# Nanobody swaps against a PqqD family protein

Target, a PqqD family protein (possibly a single domain of it): MRIKEGFTLLNVCGESIVVAEGETNIDFNNILSLSESACFLWENIKDKDFTVDTLASLLTNEYEVTYEVAKNDAQVFINHLQDMKIII

Starting nanobody (VHH): EVQLQASGGGLVQPGGSLRLSCAASGIIVSDNLMSWYRQAPGKQREVVATILKSGATFYQDSVEGRFTISRDMAKNTVYLQMNSLKPEDTAVYFCNAQVTDRLITIYWGQGTQVTVSS

The site on the target combines strand residues (V12, E15, I17, N29 to L34), loop residues such as F28 and S35, and a helical surface that includes L41, D73, F77, H80 and M84. The nanobody's CDR1 and CDR2 lie on the strand side, while CDR3 reaches across to the helices. Numbering runs sequentially along each chain, without an antibody scheme.

None of these binders has been made or assayed; all structures and binding effects are predictions. The starting nanobody is the first lead.

## 1. Mutant at positions 58 and 98

Swapping F to R at position 58 and Q to E at position 98 is predicted to be severely damaging. In the current lead, binder F58 rests on target F28, and binder Q98 hydrogen-bonds to the backbone of target I31 and S33. The mutant has no reliable placement. Glutamate lacks glutamine's hydrogen-bond donor and arginine puts charge against an aromatic ring, so either could be responsible.

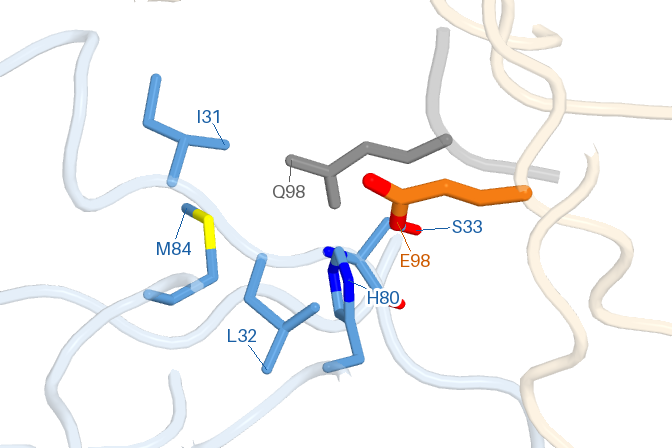
Q to E at position 98 near target I31, L32 and S33, with the old side chain gray, the new one orange and target residues blue. These views use one predicted model apiece and draw its polar contacts as dashes; the text goes by what most predictions agree on, which may be fewer bonds.

## 2. Mutant at positions 52, 53, 59 and 100

With L to G at position 52, K to Q at 53, Y to L at 59 and T to I at 100, predicted affinity decreases sharply. No convincing complex emerges. Glycine removes the side chain that covers target V12 and E15, a plausible cost, but the other swaps may contribute.

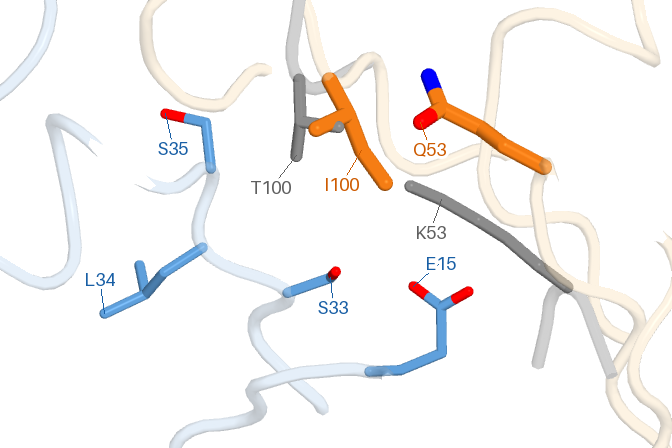
T to I at position 100 and K to Q at 53, with target E15, S33, L34 and S35.

## 3. Mutant at positions 100 and 103

T to L at position 100 with L to I at 103 is predicted to be tolerated. Binder L100 covers target S33 to S35 as threonine does, suggesting the hydroxyl is dispensable. Binder I103 keeps the backbone bond to target S35 and stays against D73 and F77, trading S37, A38, L41 and L59 for V76. The current lead stays.

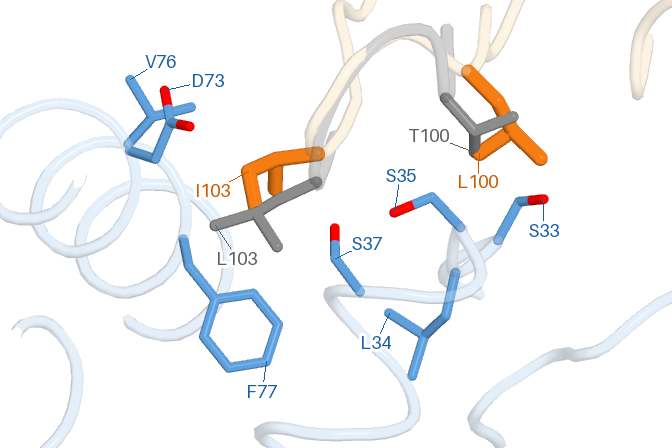
L to I at position 103 and T to L at 100, with target S33 to S35, V76 and F77.

## 4. Mutant at position 58

F to L at position 58 is predicted to be advantageous. The leucine leaves target F28 and only grazes I17 and I31. Meanwhile, framework V47 gains a backbone-to-backbone hydrogen bond with target N29 and contact with N30, and framework Y37 reaches target M84. The smaller side chain may let the framework settle closer. This becomes the current lead.

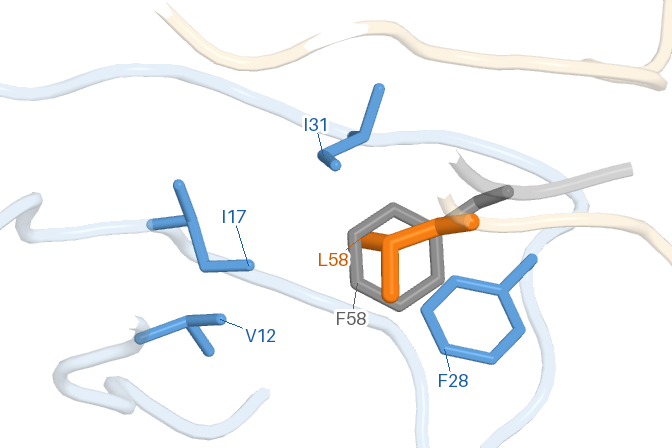
F to L at position 58, with target V12, I17, F28 and I31.

## 5. Mutant at position 106

Predicted affinity decreases steeply with I to D at position 106. The isoleucine lies against target H80 and M84, its backbone bonded to H80, whereas the mutant cannot be placed with confidence. Burying a carboxylate on this largely nonpolar patch is probably too costly.

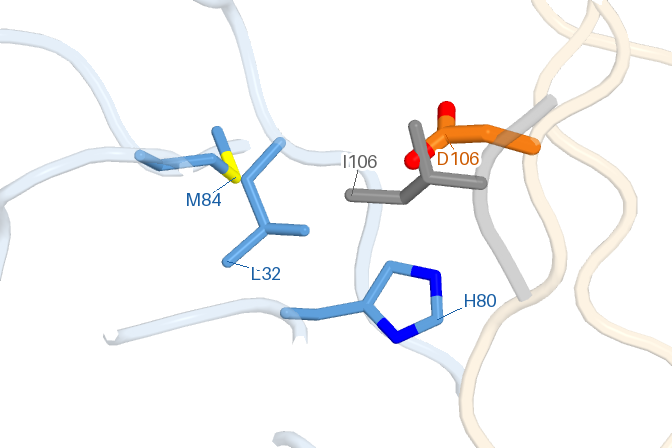
I to D at position 106, with target L32, H80 and M84.

## 6. Mutant at positions 33 and 102

L to Y at position 33 plus R to K at 102 is predicted to be highly damaging. The current lead's L33 sits on target I31 and S33, and its R102 forms a salt bridge with target D73. The mutant finds no dependable binding mode. Lysine preserves the charge, so crowding by tyrosine seems the likelier cause.

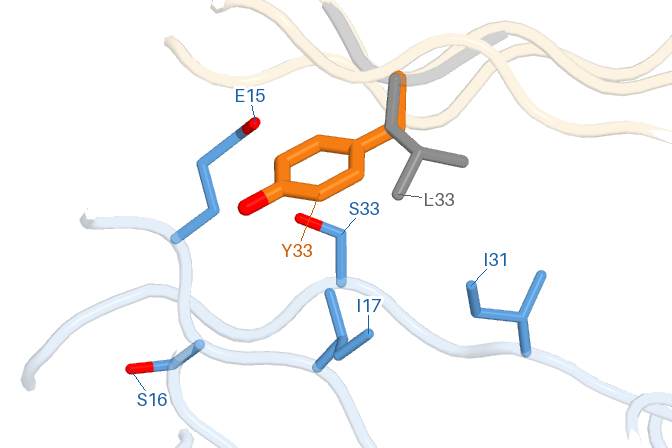
L to Y at position 33, overlaid on the earlier design's pose, with target I17, I31 and S33.

## 7. Mutant at positions 98, 102, 104 and 105

Combining Q to L at position 98, R to Y at 102, I to N at 104 and T to D at 105 brings a large decrease in predicted affinity. The complex is left unresolved. Leucine cannot make glutamine's hydrogen bonds to the target strand, and asparagine offers less nonpolar surface to target L32 and F77, but neither effect is isolated.

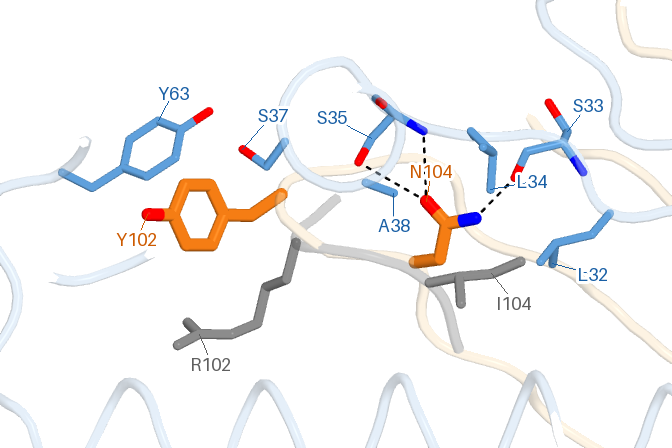
I to N at position 104 and R to Y at 102, with target L32 to S35, S37 and A38.

## 8. Mutant at positions 58 and 105

L to F at position 58 with T to A at 105 is predicted to be damaging. The restored ring meets target F28 and I31, but binder V47 loses its backbone bond to target N29, and binder R45 its salt bridge to target D83. Alanine, like threonine, only brushes target H80. This mirrors mutant 4, pointing to the ring as the cause.

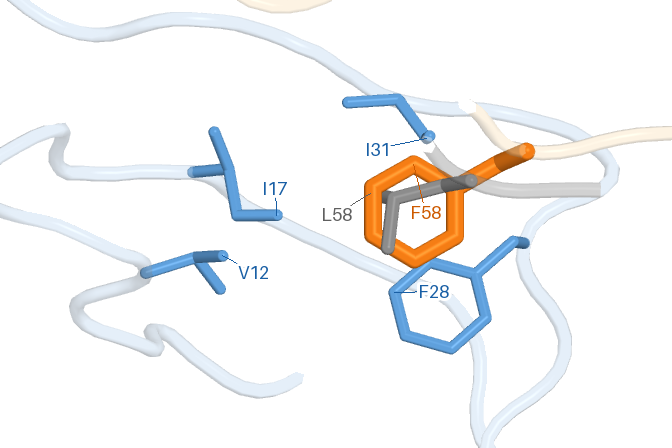
L to F at position 58, with target V12, I17, F28 and I31.

## 9. Mutant at positions 100 and 105

For T to G at position 100 and T to F at 105, predicted affinity decreases greatly. No trustworthy arrangement is found. Glycine removes the side chain covering target S33 to S35 and may loosen CDR3, though the added bulk near target H80 could also matter.

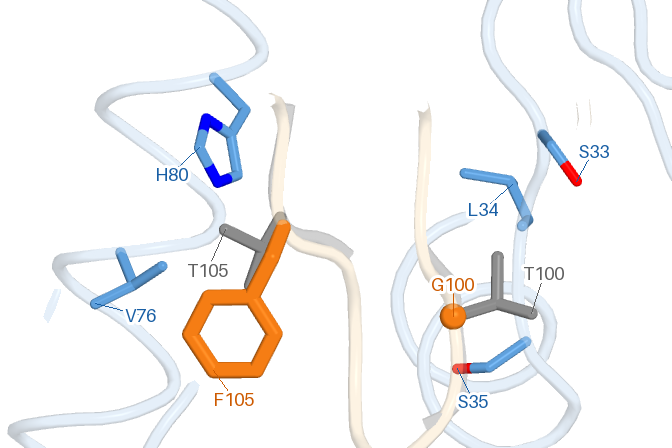
T to G at position 100 and T to F at 105, with target S33 to S35, V76 and H80.

## 10. Mutant at positions 35 and 53

S to V at position 35 and K to R at 53 are together predicted to be tolerated. Valine makes fuller contact with target I31, and arginine adds a salt bridge to target E15. The framework, however, loses its contact with target M84 and salt bridge to D83, which may offset the gains. Neither swap is kept.

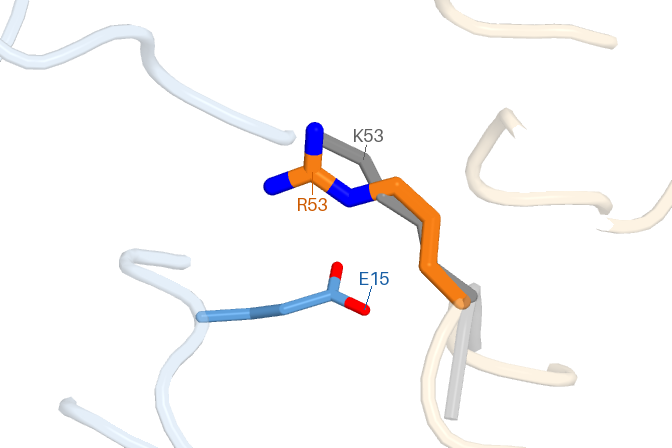
K to R at position 53, with target E15.

## 11. Mutant at positions 53 and 100

K to Y at position 53 with T to S at 100 is predicted to be very damaging. Tyrosine retains lysine's contacts with target E15, but serine touches only target S35, letting go of S33 and L34. The binder also loses its salt bridge to target D83 and backbone bond to H80. Position 100 may need more bulk than serine offers, although losing the charge at 53 could contribute.

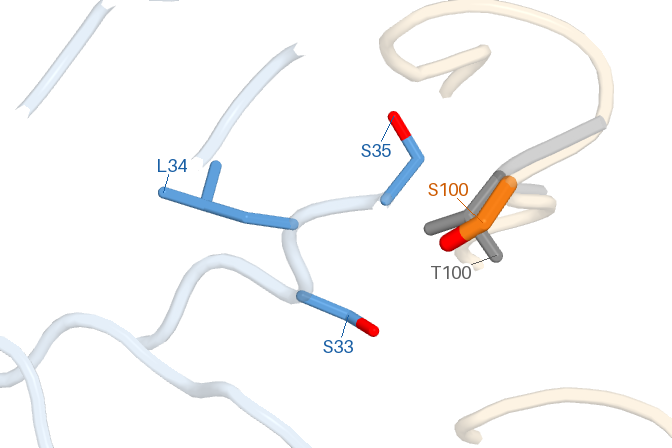
T to S at position 100, with target S33, L34 and S35.

## 12. Mutant at position 106

Predicted affinity is essentially unchanged by I to L at position 106. Leucine keeps the same contacts with target H80 and M84, backbone bond included. Set beside mutant 5, this suggests that nonpolar character matters more than branching. The current lead keeps isoleucine.

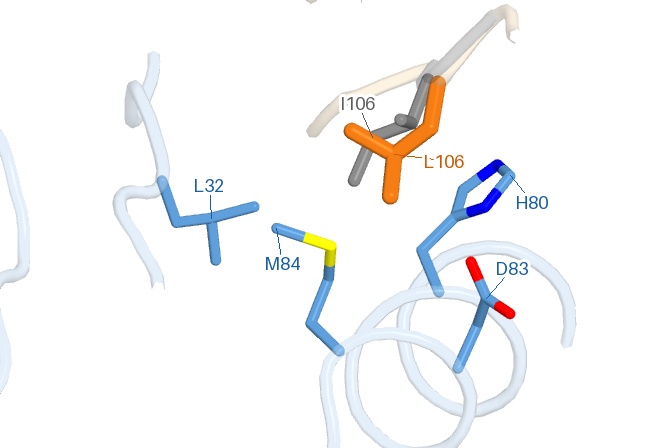
I to L at position 106, with target L32, H80, D83 and M84.

## 13. Mutant at positions 33 and 106

L to Q at position 33 and I to Q at 106 produce a major decrease in predicted affinity. The mutant has no well-defined position on the target. Both swaps put a polar amide where a hydrocarbon sits, against target I31 and M84 respectively, which likely suits neither spot.

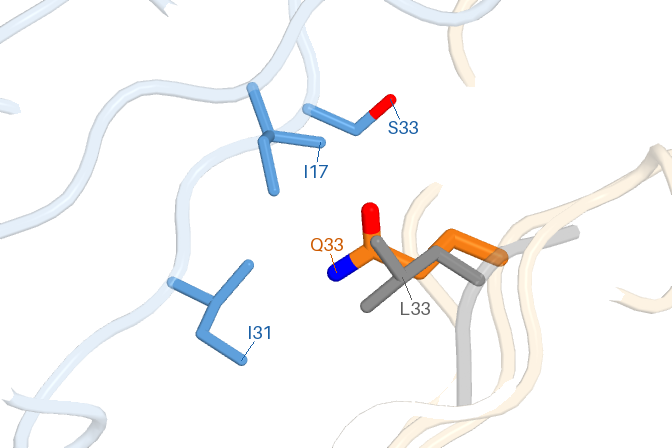
L to Q at position 33, with target I17, I31 and S33.

## 14. Mutant at positions 50 and 104

With T to V at position 50 and I to T at 104, predicted affinity increases. Valine keeps the contact with target I31 and is a better nonpolar match. Binder T104 stays on target F77 and gains a hydrogen bond to the S33 backbone, while binder I106 takes over contact with target L32. Either swap could supply the gain, and both enter the current lead.

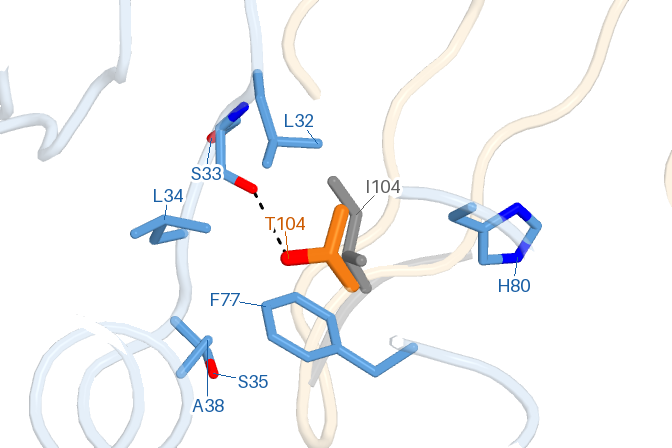
I to T at position 104, with target L32, S33, F77 and H80.

## 15. Mutant at positions 52, 53, 103 and 105

L to I at position 52, K to R at 53, L to Q at 103 and T to D at 105 are jointly predicted to be severely damaging. The CDR2 contacts survive, with an added salt bridge to target E15. Binder Q103, however, touches only target V76, abandoning the pocket around A38, L41, L59 and F77. Binder D105 has no lasting contact, and binder T100 slips off target L34. Emptying the hydrophobic pocket is the likeliest cause.

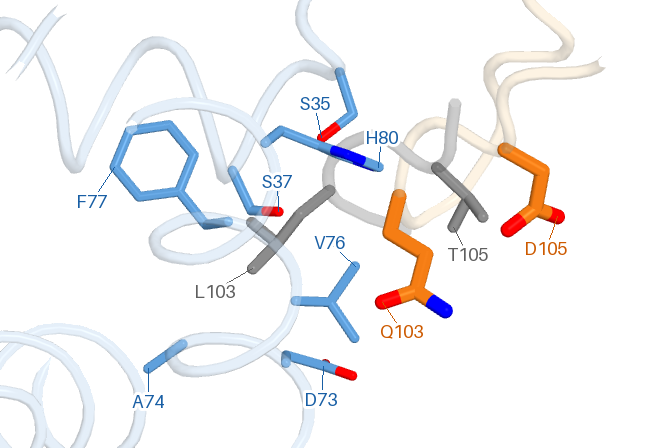
L to Q at position 103 and T to D at 105, with target D73, V76, F77 and H80.

## 16. Mutant at position 102

R to G at position 102 is predicted to be tolerated. The salt bridge to target D73 disappears, but the backbone bonds to target S35 and S37 remain, so the main chain appears to do the useful work. The current lead retains arginine.

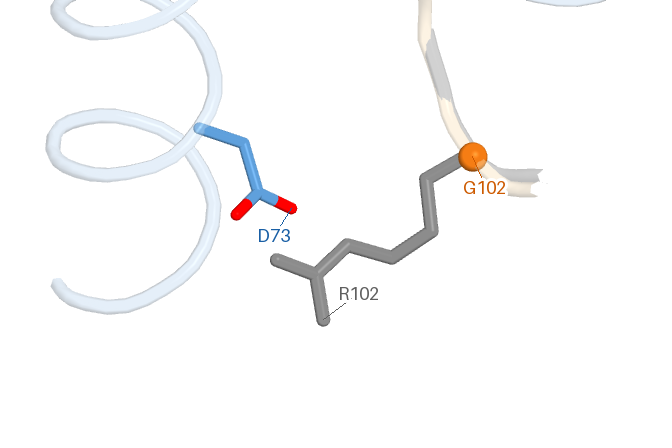
R to G at position 102, with target D73.

## 17. Mutant at positions 33, 50, 54 and 105

The combination of L to M at position 33, V to A at 50, S to P at 54 and T to L at 105 is predicted to be advantageous. Flexible M33 extends the binder's contact from target S33 to I31 and L32, perhaps using room left by A50, which still touches I31. Binder P54 settles on target C13, while L105 only skims target V76 and H80. Framework Y37 gains a hydrogen bond to target N30, and framework W108 reaches target M84. No swap can be credited alone; all pass into the current lead.

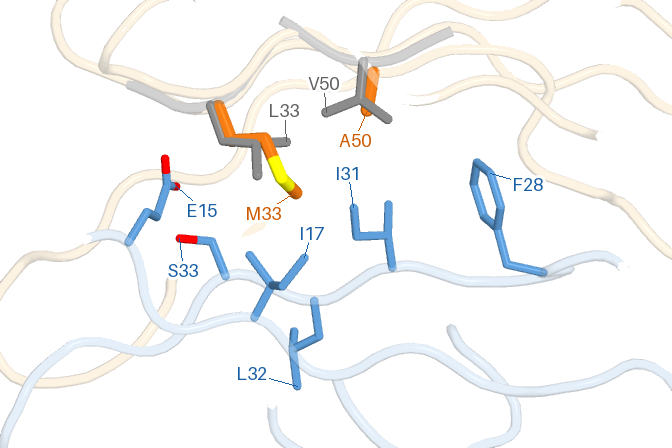
L to M at position 33 and V to A at 50, with target I31, L32 and S33.

## 18. Mutant at position 53

On its own, K to R at position 53 makes predicted affinity decrease. Arginine again forms a salt bridge with target E15, but the framework loses hydrogen bonds to target N30 and the D83 backbone, plus W108's contact with target M84. As in mutant 10, the local gain may come with a shift that costs contacts elsewhere.

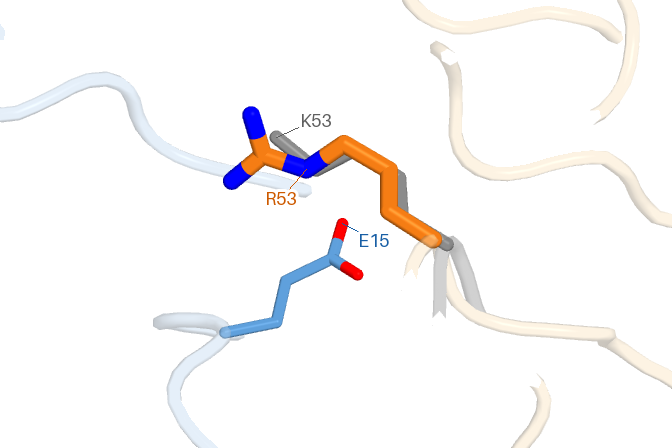
K to R at position 53, with target E15.

## 19. Mutant at positions 98, 104, 105 and 106

Q to K at position 98, T to S at 104, L to N at 105 and I to D at 106 are predicted to be heavily damaging as a set. No credible complex results. The aspartate could suffice, given mutant 5, and lysine probably cannot reproduce glutamine's bonds to the backbone of target I31 and S33.

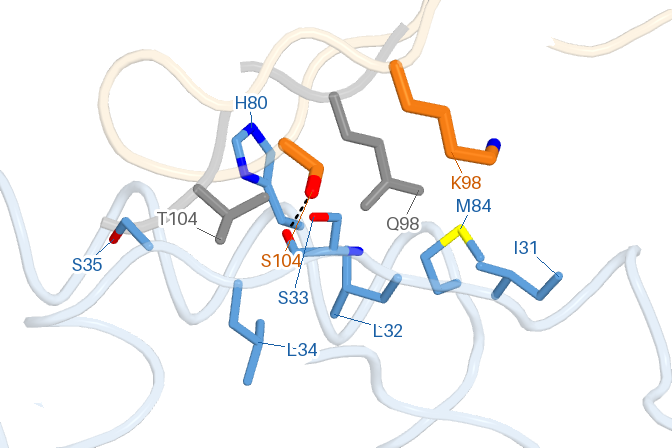
T to S at position 104 and Q to K at 98, with target I31 to S35, H80 and M84.

## The best design and what the target wants

Mutant 17 is the best overall: EVQLQASGGGLVQPGGSLRLSCAASGIIVSDNMMSWYRQAPGKQREVVAAILKPGATLYQDSVEGRFTISRDMAKNTVYLQMNSLKPEDTAVYFCNAQVTDRLTLIYWGQGTQVTVSS

It differs from the start by M33, A50, P54, L58, T104 and L105. Its predicted binding is far better than the start's, with moderate confidence in the interface.

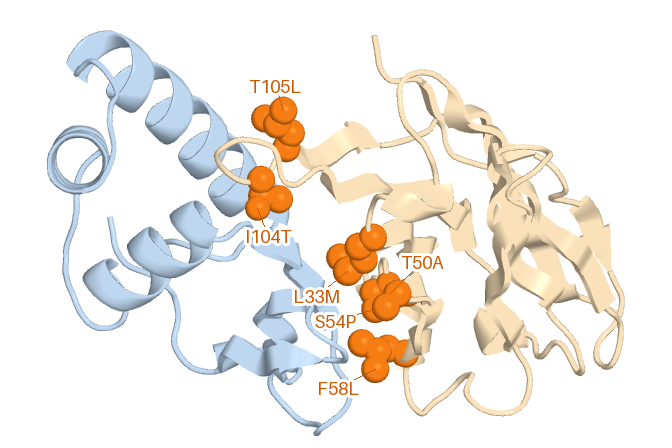
The final complex, with the target pale blue, the binder pale orange and side chains that differ from the start as orange spheres.

The predictions favor an aliphatic residue at binder position 103, facing target F77, and isoleucine or leucine at 106, against target H80 and M84. Along target I31 to S35, they favor hydrogen bonds to the backbone from binder Q98, T104 and the main chain at 102, with threonine or leucine at 100 and methionine at 33. Much of that evidence comes from combined swaps.

In CDR2, the favored design has a small residue at 50, L52 over target V12, lysine rather than arginine at 53, proline at 54 and leucine rather than phenylalanine at 58. These accompany framework contacts from Y37, R45, V47 and W108, spanning target F28 to I31 and D83 to M84.

The clearest thing to avoid is aspartate at 106. Glutamine at 103, very small residues at 100 and replacements for Q98 also look risky, though each appears only alongside other swaps. Salt bridges to target E15 or D73 bring little predicted benefit, and are not worth the loss of nonpolar contacts or backbone hydrogen bonds.